Scientist: The target is a bacterial peptidyl-prolyl cis-trans isomerase: MPKPGIKIISEETGSGPEPKKDDRVRVIYDIQLNRGDYLVQDAESVFTLDDREIIAGFRYGLEGMRVGGTRRFRAGPHLCYRELESQKVPKNAVLIFDVKQLDILPPA

The starting nanobody, numbered sequentially, is: EVQLVESGGGLVQTGDSLRLSCAASGSSDVIQEAAWFRQAPGKQRELVARVDFVGGKEYADFAKVRFTISRDTAKQTVYLQMSSLRPEDTAVYYCAVRIGFNLYWGQGTQVTVSS

Predicted structure:
């Protein structure tokens, strides 16, 4: 079951491996406001899975994704940057993530 | 028009710490990625650190242990905390941010580390 504050809207399970704790992963993602406006589009991120410096909504929403998979999910504002008001984000906004899991990378 | 203002540079001694700041103004659009680069005299500009919107970070090998990039999205400000500074860290440090498909550069702040 997804963590509290995450609601999976849709997903396609990838045929590749599932990353393990502390693997480095590469993803491509979009972020939208609930009303549809894009905050981020076609961005790439590389990070260590479970790194606590990654925003919680992103970390929780990605749990269990396999390489080649996609997932669209909603994260509550308490899991994201509440302070994004100055960046065209309504206060306490719910964010919609659309993520493609691309790769597991070699250790750094 | 986006404007980047770096600050926090200066002259320090080996072993000291500095915190560089980069404040973006002139747009309320989302900063998708931010980075610090440096250029020493006679050398090519090189990546120091970068951070993306969700908090993914990358560091050059020389920076992994001694430097930390961070951001305050409410203030549209990016930081580079530098510790255990060495004379070879002497350079002009540049902030760069990506908004949409555009990359914006600051004018640079000088860091000089003496023996």
């Amino acid at each position: 079951m997804p963590k509290p504050g995450i609601k999976i809207i849709s997903e396609e399970t990838g045929s590749g491996p599932e990353p393990k704790k502390d693997d480095r992963v590469r993803v491509i993602y979009d972020i939208q406001l609930n009303r549809g406006d894009y905050l981020v589009q076609d961005a790439e991120s590389v990070f260590t899975l479970d790194d606590r410096e990654i925003i919680a909504g992103f970390r929780y929403g990605l749990e269990g994704m396999r390489v080649g998979g996609t997932r669209r999910f909603r994260a509550g504002p308490h899991l994201c940057y509440r302070e994004l008001e100055s960046q065209k984000v309504p206060k306490n906004a719910v964010l919609i993530f659309d993520v493609k899991q691309l790769d597991i990378l070699p250790p750094a | 028009e986006v404007q980047l203002v770096e600050s926090g540079g200066g002259l320090v001694q080996t072993g000291d710490s500095l915190r560089l700041s980069c404040a973006a103004s002139g747009s309320s659009d989302v900063i998708q990625e931010a980075a610090w680069f440096r250029q020493a005299p006679g050398k090519q500009r090189e990546l120091v650190a970068r951070v993306d919107f969700v908090g993914g970070k990358e560091y050059a090998d020389f920076a992994k242990v001694r430097f930390t990039i961070s951001r305050d999205t409410a203030k549209q400000t990016v930081y580079l905390q530098m510790s255990s500074l060495r004379p070879e860290d002497t350079a002009v440090y540049y902030c760069a941010v990506r908004i949409g498909f555009n990359l914006y550069w600051g004018q640079g702040t000088q860091v000089t580390v003496s023996s």

Colleague: All structures and binding outcomes here are computer predictions, not measurements.

Scientist: Suppose the binder takes S to T at position 28, F to Y at 53 and G to I at 56. What happens to binding?

Colleague: It is predicted to weaken, so the starting design remains our template. In CDR2, F53 nestles against target I31, V40 and L84, while S28 and G56 only graze the target. The candidate has no reliable pose, but an added hydroxyl or a bulky residue at 56 may fit poorly.

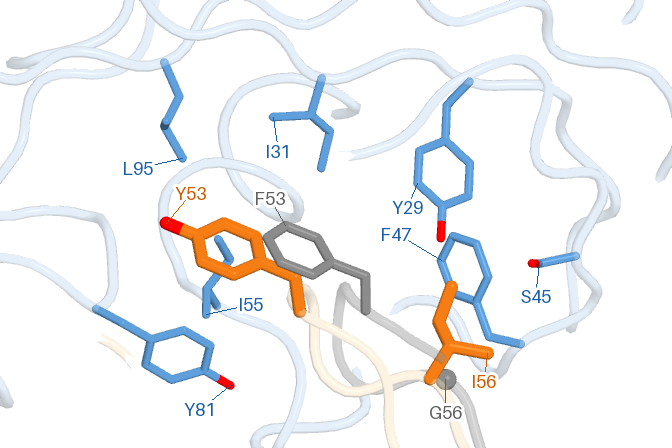
Edits F53Y and G56I near target Y29, I31 and F47, with old side chains gray, new ones orange and target residues blue. In every panel, a dashed line is a polar contact in that particular model; a bond that most other predictions lack is treated as absent in the text.

Scientist: Is V to A at position 30, with V to Y at 54, an upgrade?

Colleague: No, a predicted downgrade. Binder V30 rests against target L39 and Q87, and V54 against target Y29, I55 and F58. The new pose is uncertain; alanine may offer too little surface, or tyrosine too much.

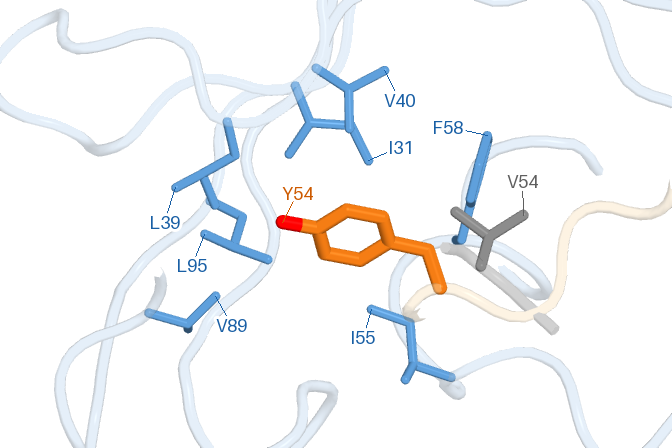
Edit V54Y near target I31, I55 and F58.

Scientist: Should I expect V to T at position 30 and V to F at 54 to change binding?

Colleague: Yes, for the worse in the model, again without a dependable pose. Both aromatics at 54 accompany losses, suggesting limited room, though both candidates also alter V30.

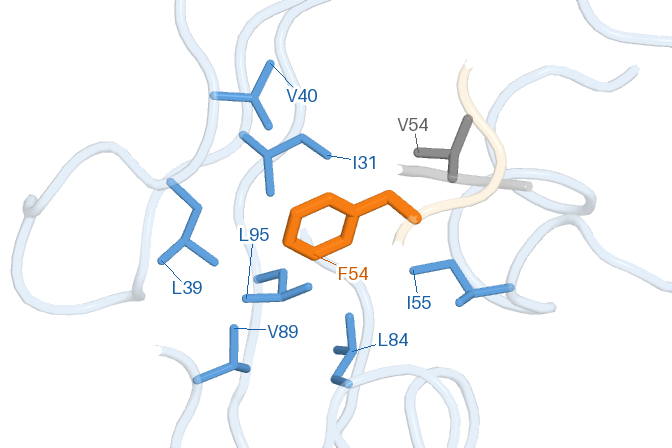
Edit V54F near target I31, V40 and I55.

Scientist: I might order A to S at position 34, F to Y at 101 and L to V at 103. Better or worse?

Colleague: Better, by prediction, and this becomes the template. None of these positions, in CDR1 and CDR3, consistently touches the target before or after. Framework T73 gains contact with target Q87, but the contacts don't reveal which edit helps.

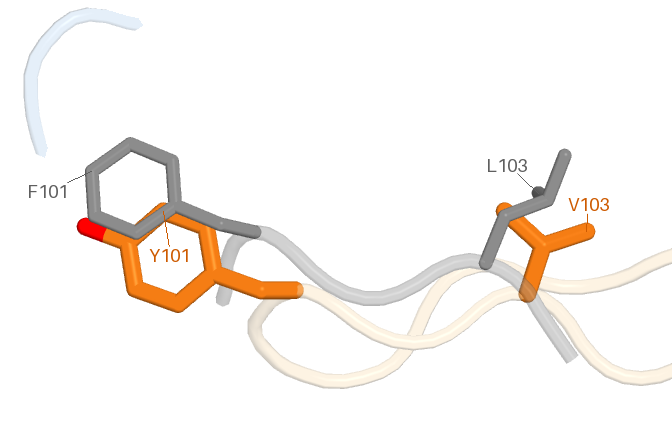
Edits F101Y and L103V, with no target residue close enough to draw.

Scientist: What if we introduce S to G at position 28, F to L at 53 and G to S at 56?

Colleague: Predicted binding falls sharply, and the placement is unreliable. Leucine stays hydrophobic but may not replace the broad face of binder F53 against target I31, V40 and L84. The other edits could contribute.

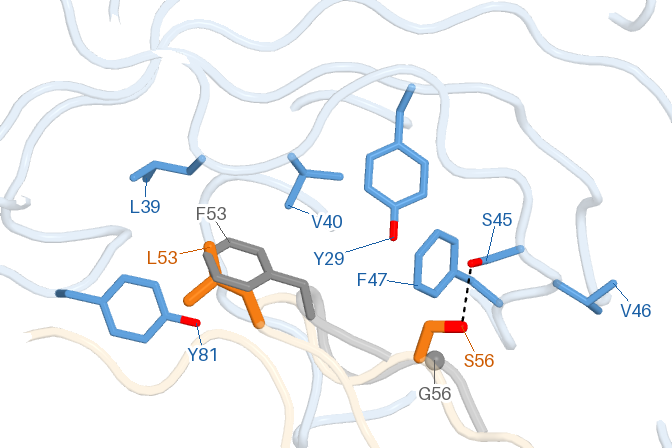
Edits F53L and G56S near target V40, S45 and F47.

Scientist: Is D to E at position 29, with G to N at 56, an upgrade?

Colleague: It's a predicted downgrade, with no trustworthy pose. Binder D29 only brushes target K88, and glutamate keeps its charge. I suspect G56, which lies along the target's S45 to F47 strand, where a side chain may not fit.

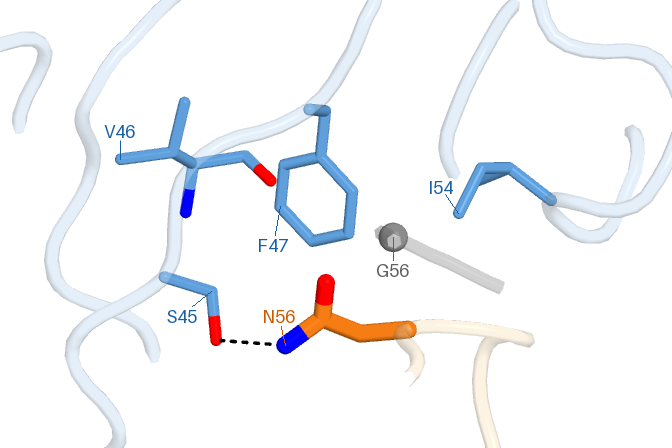
Edit G56N near target S45, V46, F47 and I54.

Scientist: Would S to V at position 27, D to T at 29 and G to L at 56 leave binding intact?

Colleague: No, the model has it much weaker and cannot settle on a pose. Binder S27 and D29 skim target K88, so a helpful charge may be lost, while leucine could crowd the strand.

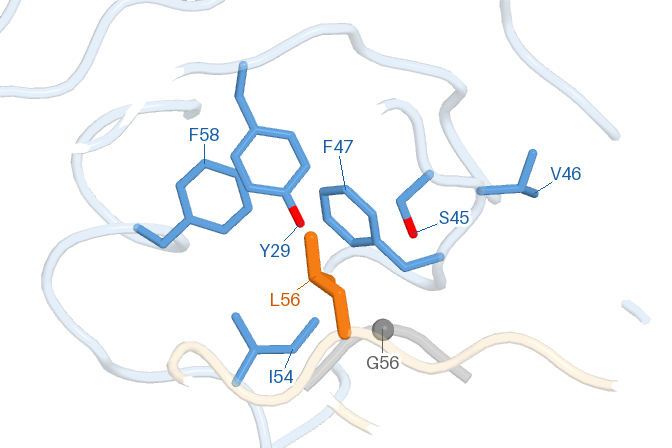
Edit G56L near target S45, V46 and F47.

Scientist: If I order D to W at position 29 and F to H at 53, is that better or worse?

Colleague: Predicted to be far worse, with the pose unresolved. Histidine keeps a ring but is more polar, probably a poor match for target I31, V40 and L84. Tryptophan also replaces an acid near target K88.

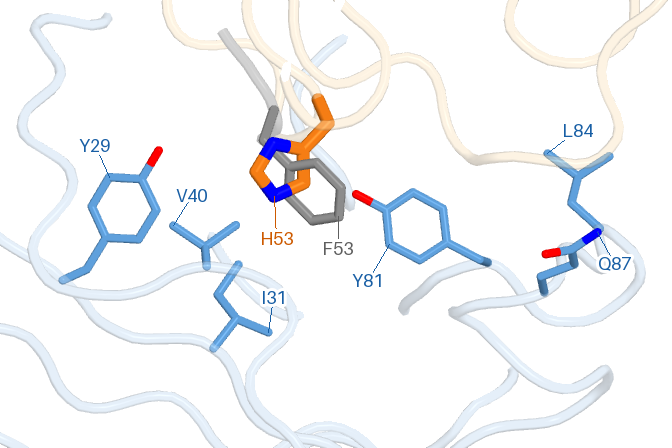
Edit F53H near target I31, V40 and L84.

Scientist: Suppose we make S to D at position 27 and G to L at 56. What happens?

Colleague: Expected binding drops steeply, with no firm pose. An acid near target K88 seems reasonable, yet every candidate replacing binder G56 loses. Glycine's small size or backbone freedom may matter, though it is never edited alone.

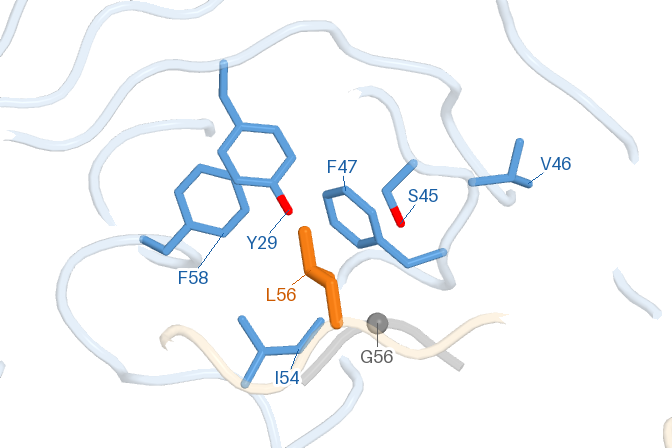
Edit G56L near target V46, F47 and I54.

Scientist: Is Q to A at position 32, with V to L at 54, an upgrade?

Colleague: Yes, a predicted upgrade, and the new template. Leucine keeps target Y29, I55 and F58 and reaches I31, F47 and F97, plausibly filling that hydrophobic pocket more fully. Position 32 trades a light touch on target L39 for one on V40, and binder D52 gains a hydrogen bond to target Y29. The gain comes despite losing the backbone bond from 54 to target I55 and binder K57's salt bridge to target E53.

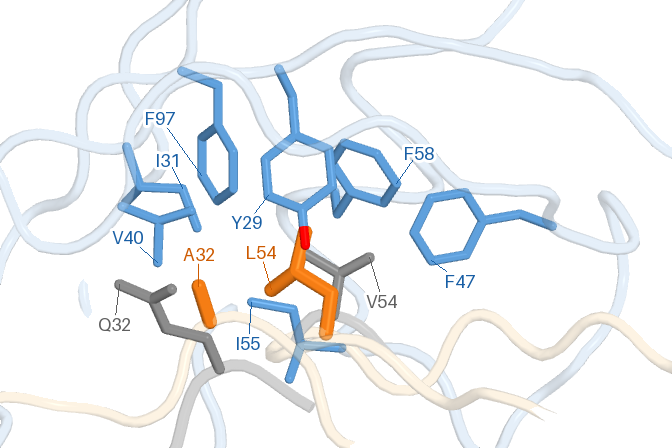
Edits V54L and Q32A near target Y29, V40, F47 and F97.

Scientist: Should I expect E to F at position 33 and F to I at 53 to change binding?

Colleague: Yes, greatly for the worse in the prediction, which gives no secure pose. Binder E33 only borders target A43 and E44, whereas F53 lies against I31, V40, L84 and Q87. Branched isoleucine may not reproduce that flat fit.

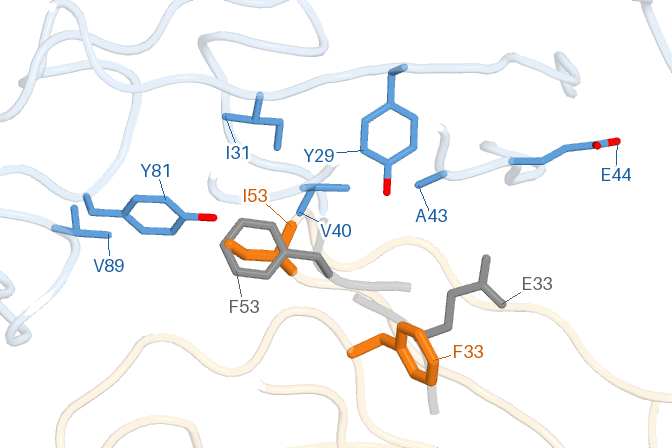
Edits F53I and E33F near target I31, V40 and E44.

Scientist: I'm considering A to L at position 32 and R to Y at 98. Better or worse?

Colleague: Much worse, as modelled, and the pose is doubtful. Binder R98 in CDR3 hydrogen-bonds to the backbone of target Q41, which tyrosine may be unable to copy. Leucine could also crowd target V40.

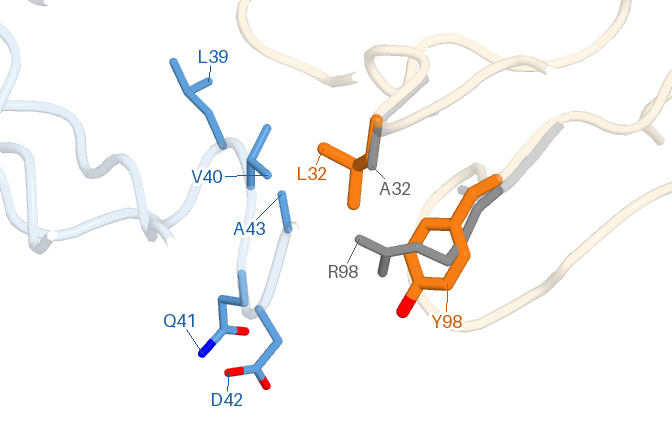
Edits R98Y and A32L laid onto the template's pose, near target V40 and Q41.

Scientist: What happens with D to N at position 29, K to T at 57 and E to K at 58?

Colleague: Binding likely weakens greatly, and no convincing pose emerges. Binder E58 forms a salt bridge with target R26 and leans on V46, so lysine would probably bring repulsion. The other two positions make only glancing contact in this template.

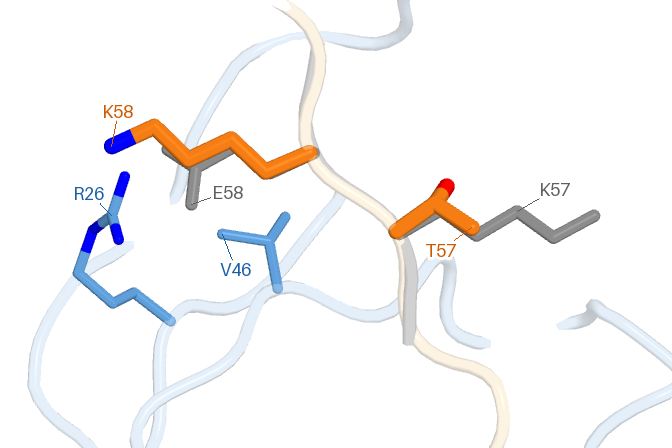
Edits K57T and E58K laid onto the template's pose, near target R26 and V46.

Scientist: Is L to S at position 54, with G to Y at 55, an upgrade?

Colleague: No, a large predicted downgrade, without a credible pose. Serine would leave the hydrophobic pocket underfilled, and tyrosine may not fit where binder G55 skirts target F47 and I54.

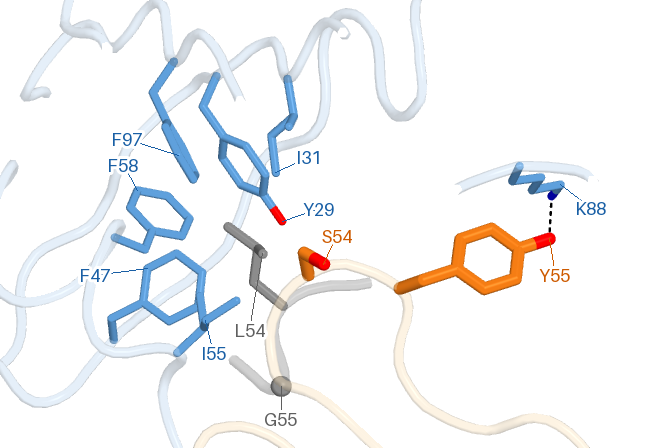
Edits L54S and G55Y near target Y29, F47 and F58.

Scientist: Would S to G at position 27 and L to V at 54 leave binding intact?

Colleague: They change it for the better, by prediction, giving a new template. Position 27 keeps its backbone hydrogen bond to target K88. Valine reaches less of the pocket but restores the backbone bond to target I55. The backbones of binder F53 and V54 now bond to target Y29, and binder K57 regains its salt bridge. Closer backbone pairing may outweigh bulk, though glycine could share the credit.

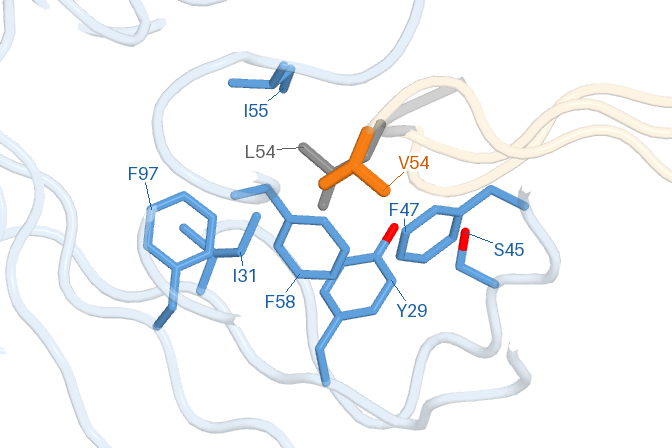
Edit L54V near target Y29, I55 and F58.

Scientist: Should I order S to D at position 28 with F to L at 53? Better or worse?

Colleague: Far worse, the model says. Position 28 still just brushes target K88. Position 53 exchanges target I31, V40, I55 and Q87 for L39 and L84, and loses its backbone bond to target Y29. The binder shifts, and its D52 loses target S45, suggesting that the phenyl ring holds CDR2 in place.

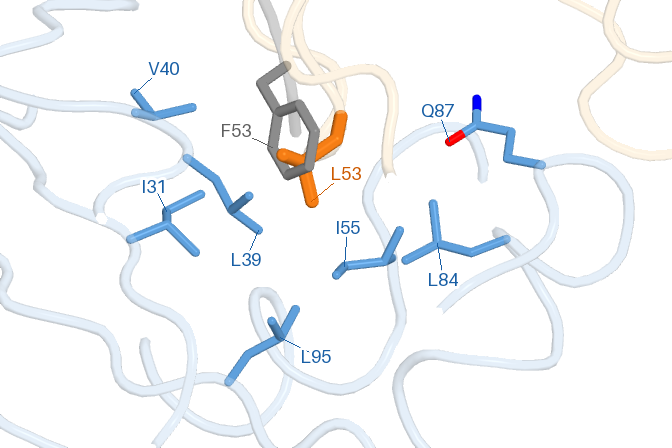
Edit F53L near target I31, L39, V40 and L84.

Scientist: Suppose we introduce V to L at position 54 and Y to K at 101. What happens?

Colleague: Predicted binding falls heavily. In this template, binder Y101 lies against target Q41 and D42 and hydrogen-bonds to D42; lysine makes no lasting contact, despite its complementary charge. Leucine reaches no further than valine this time and loses the backbone bonds to target Y29 and I55. Since leucine appears in an earlier gain, losing tyrosine may matter more.

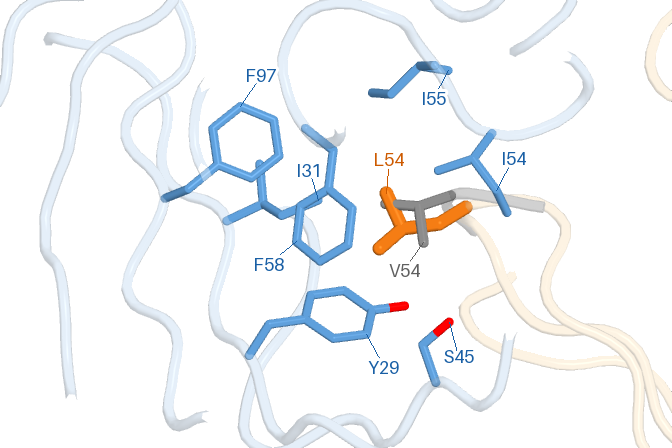
Edit V54L near target Y29, I55 and F58.

Scientist: Which design is best overall?

Colleague: The current template, which has a confidently modelled interface and is predicted to bind far better than the start. It carries S to G at position 27, Q to A at 32, A to S at 34, F to Y at 101 and L to V at 103: EVQLVESGGGLVQTGDSLRLSCAASGGSDVIAESAWFRQAPGKQRELVARVDFVGGKEYADFAKVRFTISRDTAKQTVYLQMSSLRPEDTAVYYCAVRIGYNVYWGQGTQVTVSS

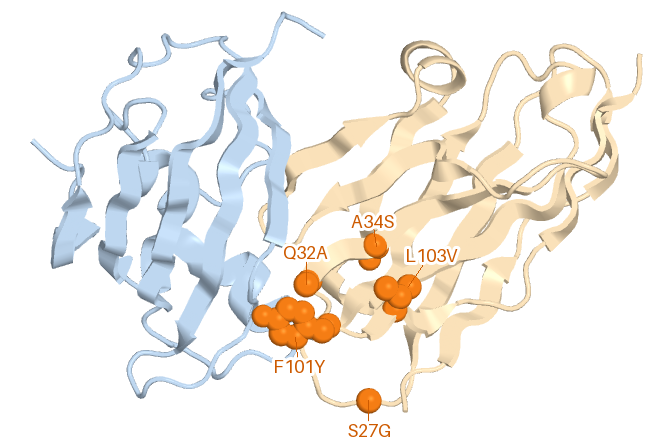
The final complex, with the target pale blue, the binder pale orange and side chains that differ from the start as orange spheres.

Scientist: What does this target want from a binder?

Colleague: The predictions favor a snug hydrophobic CDR2: phenylalanine at 53 against target I31 and V40, and a modest aliphatic residue at 54, here valine, against target Y29, I55 and F58, with backbone hydrogen bonds intact. Glycines at 55 and 56 appear to suit the close approach.

Around that core, they favor binder D52 bonding to target Y29 and S45, binder K57 pairing with target E53, and binder E58 with target R26. Binder R98 and Y101 engage target Q41 and D42, while binder V30 and A32 meet target L39 and V40. Binder G27, T73 and Q76 hold the target's S86 to K88 stretch.

They argue against replacing F53, putting aromatics or serine at 54, adding side chains at 55 or 56, reversing the charge at 58, or giving up R98 or Y101. Every candidate combines edits, so these individual preferences remain inferences.